# Ranking nanobody variants against a RelE/ParE family toxin

The target is a type II toxin-antitoxin system RelE/ParE family toxin from Bacteroidota.

Target sequence: MAYRLQFFDEVIVDIQEAKNWYKEQKDGLEIKFSLAVEIALERITKFPTAYSIRYKNIRLIYTKTFPYVIHYYVDELHQLVVITAIVHRKRHPDTARKRV

Starting nanobody, numbered sequentially along the chain: EVQLVESGGGLVQPGGSLTLSCAASGFTFIFYSMAWYRQAPGKKRELVAGILRNGSAFLADSVKGRFTISRDNAKNSVYLQMNSLRAEDTAVYYCAAAQGLLGLLLGEIDYWGQGTLVTVSS

Predicted complex (target, then binder):
Amino acid sequence: MAYRLQFFDEVIVDIQEAKNWYKEQKDGLEIKFSLAVEIALERITKFPTAYSIRYKNIRLIYTKTFPYVIHYYVDELHQLVVITAIVHRKRHPDTARKRV
Amino acid sequence: EVQLVESGGGLVQPGGSLTLSCAASGFTFIFYSMAWYRQAPGKKRELVAGILRNGSAFLADSVKGRFTISRDNAKNSVYLQMNSLRAEDTAVYYCAAAQGLLGLLLGEIDYWGQGTLVTVSS
Repeated sequence: MAYRLQFFDEVIVDIQEAKNWYKEQKDGLEIKFSLAVEIALERITKFPTAYSIRYKNIRLIYTKTFPYVIHYYVDELHQLVVITAIVHRKRHPDTARKRV
Repeated sequence: EVQLVESGGGLVQPGGSLTLSCAASGFTFIFYSMAWYRQAPGKKRELVAGILRNGSAFLADSVKGRFTISRDNAKNSVYLQMNSLRAEDTAVYYCAAAQGLLGLLLGEIDYWGQGTLVTVSS
């Protein structure tokens, strides 16, 4: 069974900023970005511990095609994947690390 | 034509339970993420719960532990089980569909239902 999702409030802003930027580059690109994020989220809800822990209890999954990284932790007791950041791979590491 | 038809709303006492149902037609249900939103008088419409195509769910902090969302792809239906109801849960509840989770999170909704009223009062 797929794990449930939860999102930090900051992730809503992360997604909006990325979508706005891609839409400014080319109409339709924000839709492709959104699909890439959704595919990655679907994968970690099915295989929550497939990727190793990188810092504290946080794991990373990269989106395909787009240079974004999804930061998350797994609450196995509650079968929950908590998304803490969705940020460009070249963004300063402290952006996501400070949230946890 | 696309239709989202909510049912199951009504008057309930605090601590009570209700199950809301949303029957969908006119689009390919299994390709859509589904959600429940609610709007109390004088407030903005807010996301209550969402469910992805693969059945993975998310809940607003205000309803965690009390509400559960589920879907039945064979019946093109989505459900909201509401337990331990409180006065602040009083609102019109709307079924919503989006072609992705991010649409649900950002309020970029493709289809809205008409709403069903839930009143929690002594």

Every structure and binding outcome here comes from computation, and none has been measured.

## Trial 1: S56K

With S56K, computed binding goes down. The binder's S56, in the CDR2 loop, hydrogen-bonds to the backbone of target Y3 and rests against target T45. Lysine probably cannot reproduce that short-range bond, though the variant has no reliable modelled structure to check.

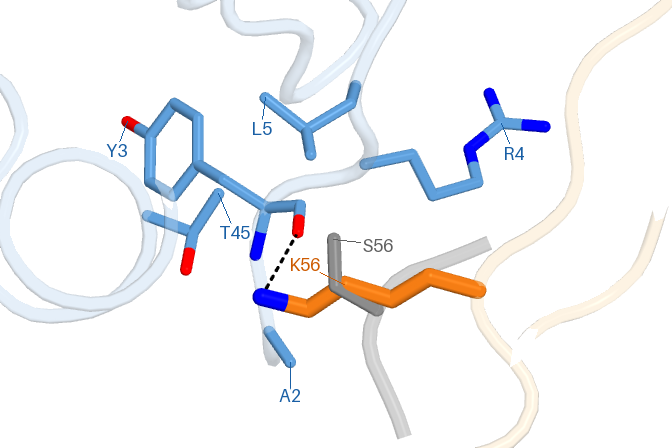
S56K near target Y3 and T45, with the old side chain gray, the new one orange and target residues blue. Throughout, dashed lines are the polar contacts of just the one model drawn; the text counts only contacts that most of the models share.

## Trial 2: S56Q

S56Q also ranks lower than the starting design, which remains the incumbent, or best so far. Glutamine can form hydrogen bonds, but its polar group may reach too far to replace serine's at target Y3. Its placement is uncertain.

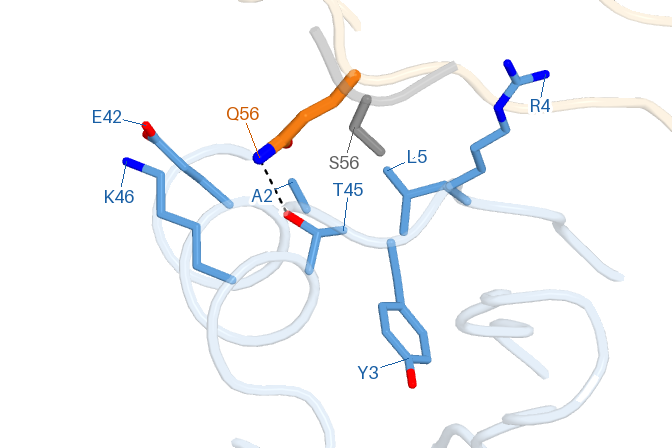
S56Q beside target Y3, E42 and T45.

## Trial 3: S56L/F58L

S56L/F58L improves predicted binding and becomes the incumbent. L56 trades serine's hydrogen bond for packing against target L5 and E42, while still touching T45. Nearby in CDR2, F58 touched target L5, and L58 reaches both L5 and F7.

Elsewhere, the binder's L59 gains a backbone hydrogen bond with target L5, and framework K64 settles against target H78 and L80. The binder's R53 loses its salt bridge to target E42, while L52 and L102 lose touch with target L5 and V37, respectively. Better hydrophobic packing plausibly outweighs these losses, but neither mutation can be credited alone.

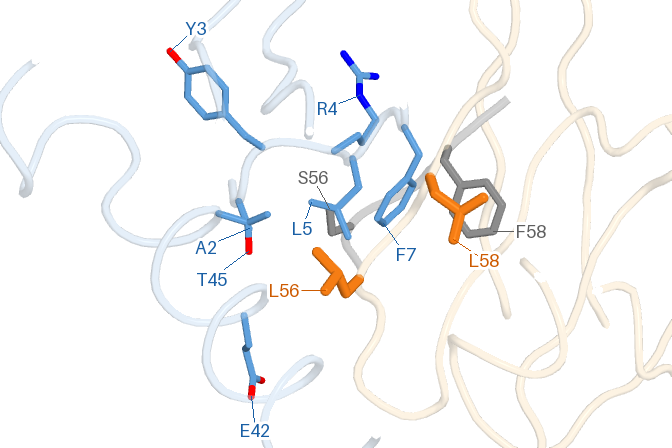
S56L/F58L with target L5, F7, E42 and T45.

## Trial 4: L59Y

L59Y brings a large predicted loss. In the incumbent, L59 of CDR2 lies against target R4 and pairs its backbone with target L5. A bulky ring might disturb that pairing, but the new complex cannot be modelled with confidence.

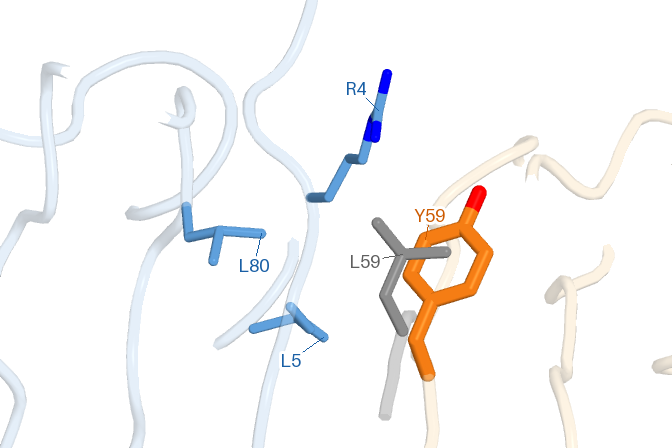
L59Y alongside target R4, L5 and L80.

## Trial 5: A57I/L59N

Predicted binding is essentially unchanged by A57I/L59N, so the incumbent stays. Both positions keep their backbone hydrogen bonds with target L5. I57 touches target R4 as alanine did, and N59 replaces leucine's packing against R4 with a hydrogen bond. The binder's K64 loses contact with target H78 and L80. Some side-chain variation seems acceptable here while the backbone pairing survives.

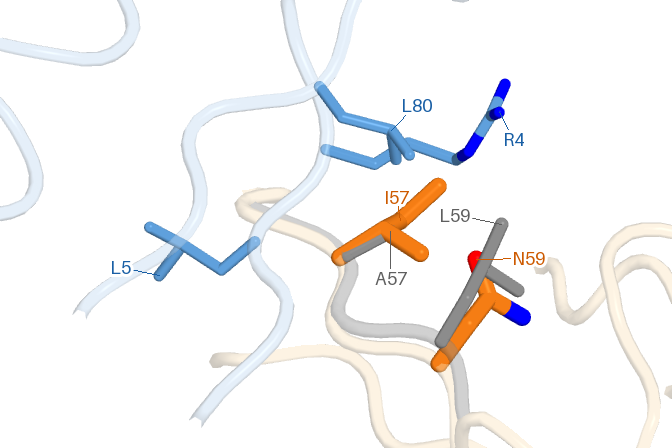
A57I/L59N near target R4, L5 and L80.

## Trial 6: L56R

Computed binding goes down sharply with L56R. Leucine fits among target L5, E42 and T45, whereas the arginine variant finds no dependable placement. Although target E42 offers an opposite charge, the site appears to prefer a compact side chain to a long polar one.

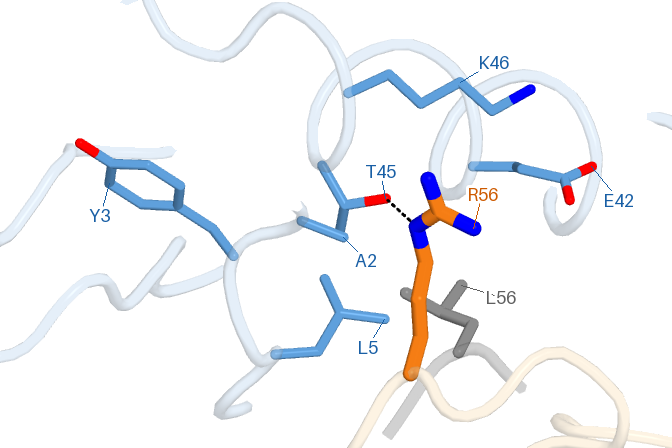
L56R among target L5, E42, T45 and K46.

## Trial 7: L56R/A57T

L56R/A57T ranks far lower than the incumbent. It removes the same leucine and puts a branched residue where A57 meets target R4 and L5. The resulting contacts are unclear, and since L56R alone causes a large predicted loss, this says little about threonine.

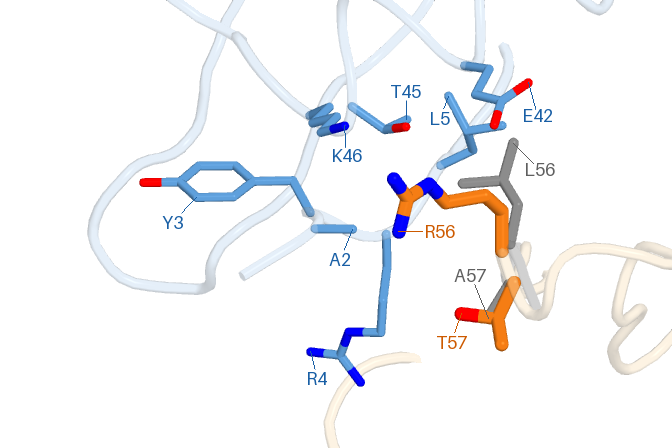
L56R/A57T with target R4, L5, E42 and T45.

## Trial 8: N54S

N54S gives a predicted gain and is carried forward. Both asparagine and serine at this CDR2 position hydrogen-bond to target E42, so the contacts do not explain the difference. Serine's shorter side chain may simply be easier to hold in place.

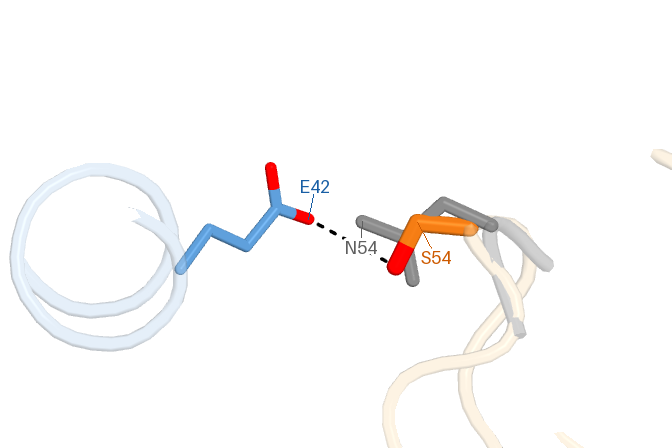
N54S next to target E42.

## Trial 9: L58Y

Predicted binding is greatly reduced by L58Y. The incumbent's leucine sits against the hydrophobic target residues L5 and F7. Tyrosine adds bulk and a hydroxyl that could be costly to bury there, although no trustworthy structure emerges to show this.

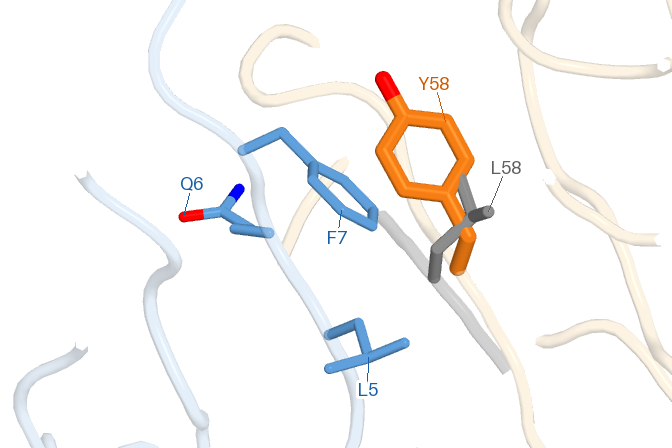
L58Y beside target L5, Q6 and F7.

## Trial 10: L101Y

L101Y, in CDR3, ranks much lower. L101 touches target F7 and E38, and its backbone hydrogen-bonds to E38. The variant's binding geometry is unresolved, but this space between a target strand and helix may be too tight for tyrosine.

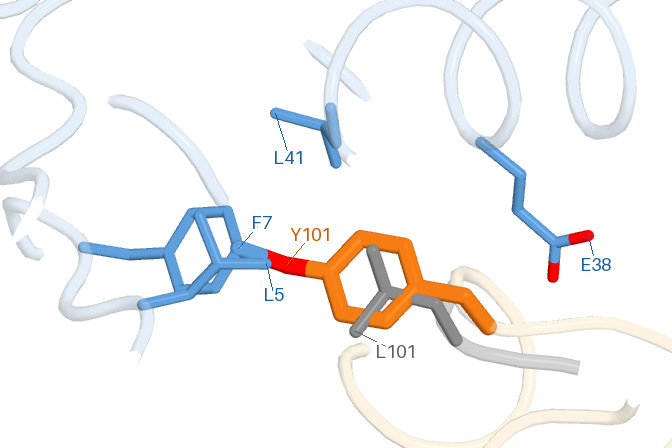
L101Y among target L5, F7, E38 and L41.

## Trial 11: L56G/L105I

L56G/L105I produces a large predicted loss. Glycine removes the side chain that met target L5, E42 and T45, while isoleucine reshapes the CDR3 residue lying on target F7 and I12. With no credible model of the complex, either or both could be responsible.

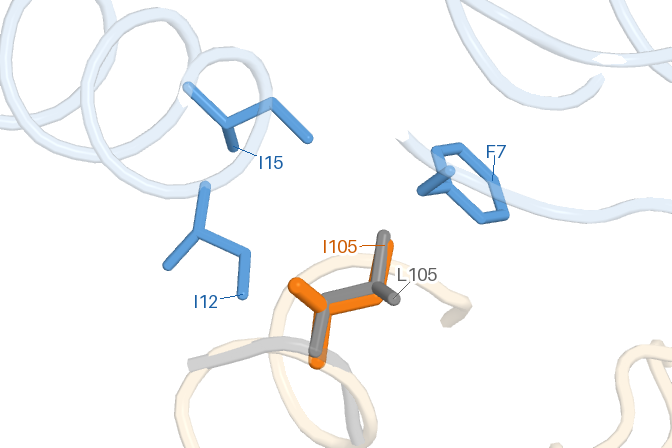
The L105I mutation with target F7, I12 and I15.

## Trial 12: A57W

With A57W, computed binding drops steeply. A57 lies against target R4 and bonds to the backbone of target L5, and where tryptophan would sit is uncertain. Isoleucine was tolerated alongside L59N, so there seems to be some room here, but perhaps too little for a double ring.

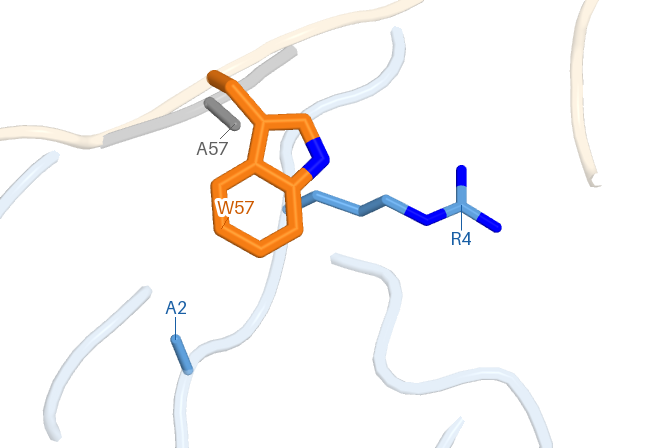
A57W near target A2 and R4.

## Trial 13: L102Q/L106S

L102Q/L106S strongly reduces predicted binding. In the incumbent's CDR3, L102 covers target I15 and S34, and L106 covers target I15, Q16 and K19. The polar pair yields no convincing bound arrangement, probably because it strips hydrophobic cover from these helices. The individual effects cannot be separated.

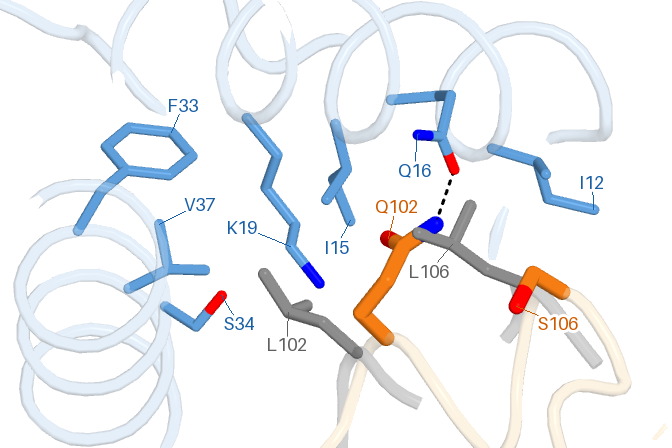
L102Q/L106S with target I15, Q16, K19 and S34.

## Trial 14: L106Y

L106Y ranks far below the incumbent. Leucine lies along target I15, Q16 and K19, and a flat, rigid ring may follow that helical surface less well. The prediction is too uncertain to assign new contacts.

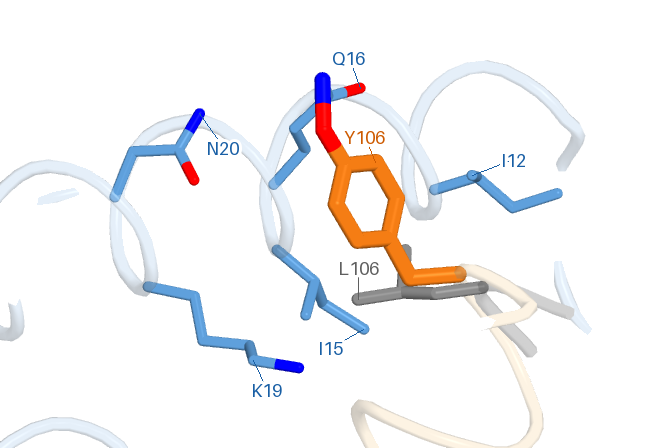
L106Y alongside target I15, Q16 and K19.

## Trial 15: G100Y

Computed binding goes up substantially with G100Y, making this variant the incumbent. Glycine at this CDR3 position only grazes target E38, whereas tyrosine extends onto target I31 and L35. Covering this hydrophobic stretch of helix is the likely benefit, and there is no existing side chain to give up.

CDR2 adjusts too: L52 now touches target E38, R53 forms a salt bridge with it, and L56 reaches target L41. The binder's L101 loses contact with target F7.

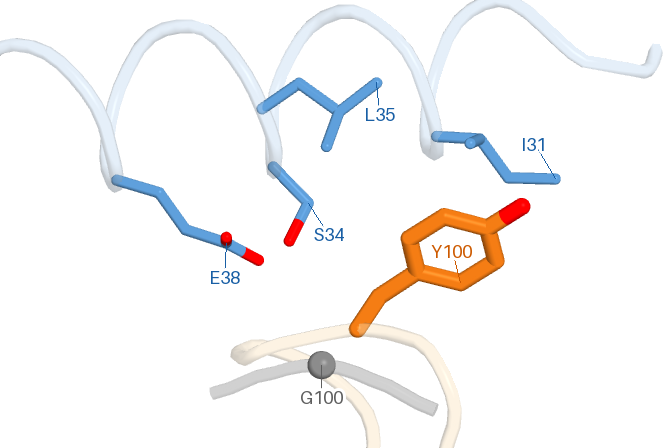
G100Y with target I31, S34, L35 and E38.

## Trial 16: L106V

L106V reduces predicted binding. Valine still touches target I15 and Q16, as leucine does in the incumbent, but the binder's L52 loses contact with target E38. The shorter side chain may meet the same partners less snugly.

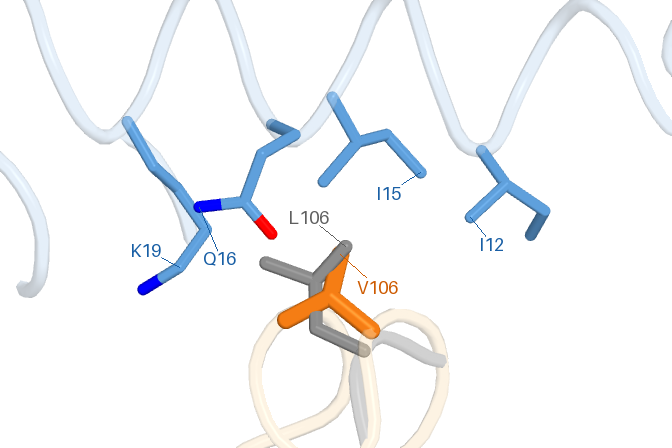
L106V beside target I12, I15, Q16 and K19.

## Trial 17: L106W

L106W brings a large predicted loss. Tryptophan rests on target K19 instead of I15 and Q16, and the backbone hydrogen bond from binder L101 to target E38 disappears. This suggests that the large ring fits poorly in leucine's place and shifts the loop.

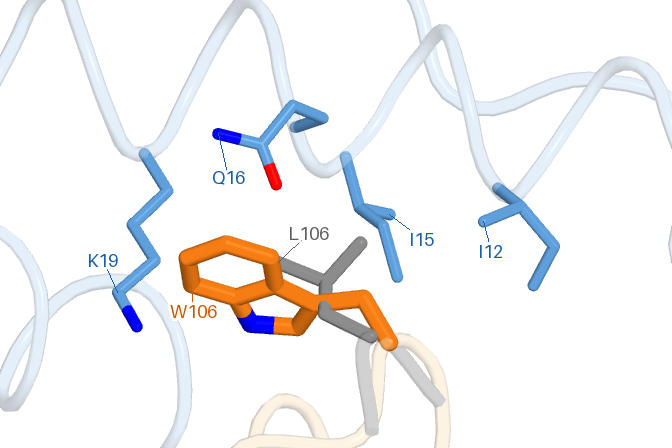
L106W near target I12, I15, Q16 and K19.

## Trial 18: L58W

L58W ranks lower than the incumbent. Tryptophan keeps leucine's contacts with target L5 and F7, but the binder's L59 comes away from target R4. Framework K64 also loses its salt bridge to target D75 and its contact with target H78. The ring seems to fit at its neighbours' expense.

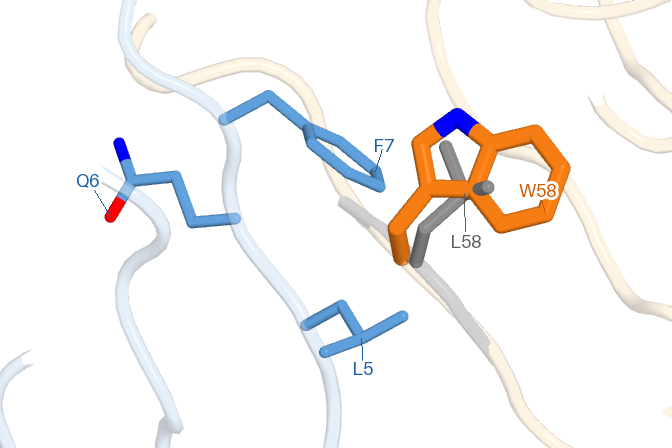
L58W with target L5, Q6 and F7.

## Trial 19: S54D/L102V

Computed binding goes down with S54D/L102V. Serine's hydrogen bond to target E42 gives way to a negative charge beside that glutamate. V102 retains leucine's contacts with target I15, K19 and S34, including the backbone hydrogen bond to S34. Charge repulsion is a plausible cause, though valine may also contribute.

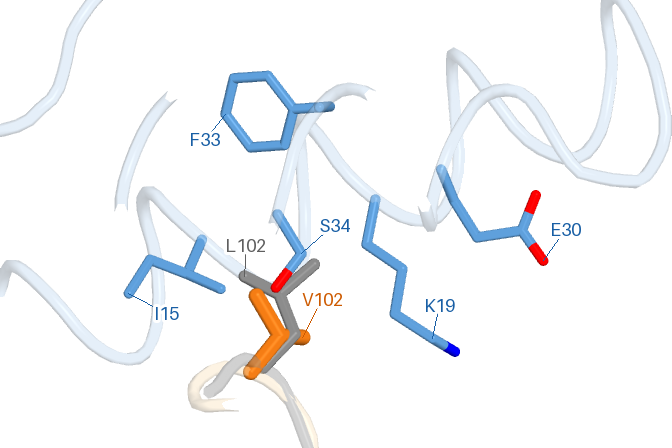
The L102V mutation among target I15, K19 and S34.

## The final design: N54S/S56L/F58L/G100Y

The best design in the series carries N54S/S56L/F58L/G100Y. It ranks far higher than the start, and its interface is predicted with confidence.

Final sequence: EVQLVESGGGLVQPGGSLTLSCAASGFTFIFYSMAWYRQAPGKKRELVAGILRSGLALLADSVKGRFTISRDNAKNSVYLQMNSLRAEDTAVYYCAAAQYLLGLLLGEIDYWGQGTLVTVSS

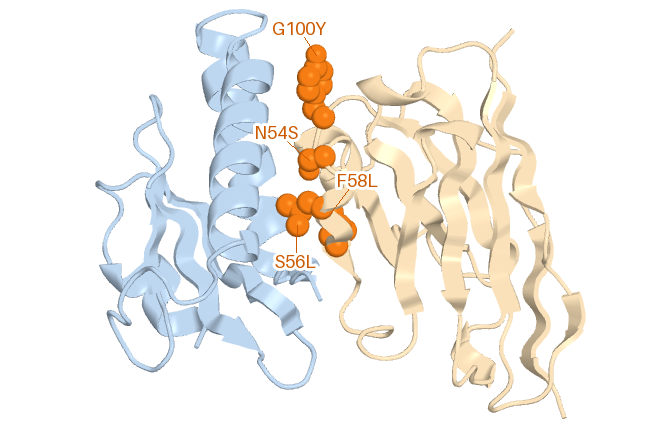
The whole final complex, with the target pale blue, the binder pale orange and side chains that differ from the start as orange spheres.

## What this target wants from a binder

In CDR2, the predictions favor backbone pairing from binder positions 57 and 59 to target L5. Alanine and leucine serve there, and the isoleucine and asparagine pair does about as well. Leucines at 56 and 58, introduced together, cover the surface around target L5, F7 and L41. Serine is preferred at 54 as a small, neutral hydrogen-bond partner for target E42.

In CDR3, they favor tyrosine at 100, reaching target I31 and L35, and leucines at 101, 102, 105 and 106 against the target helices and F7. Shape appears to matter at 106, where both smaller and larger replacements rank lower. Modelled salt bridges link binder R53, K64 and E108 to target E38, D75 and K19, respectively, though no trial mutates these residues.

The predictions argue against long polar side chains at binder position 56 and, less certainly, a negative charge at 54. They also disfavor tyrosine at 58, 59, 101 and 106, and tryptophan at 57, 58 and 106. Among these variants, adding a large ring brings a predicted gain only where it replaces glycine and reaches uncovered hydrophobic surface.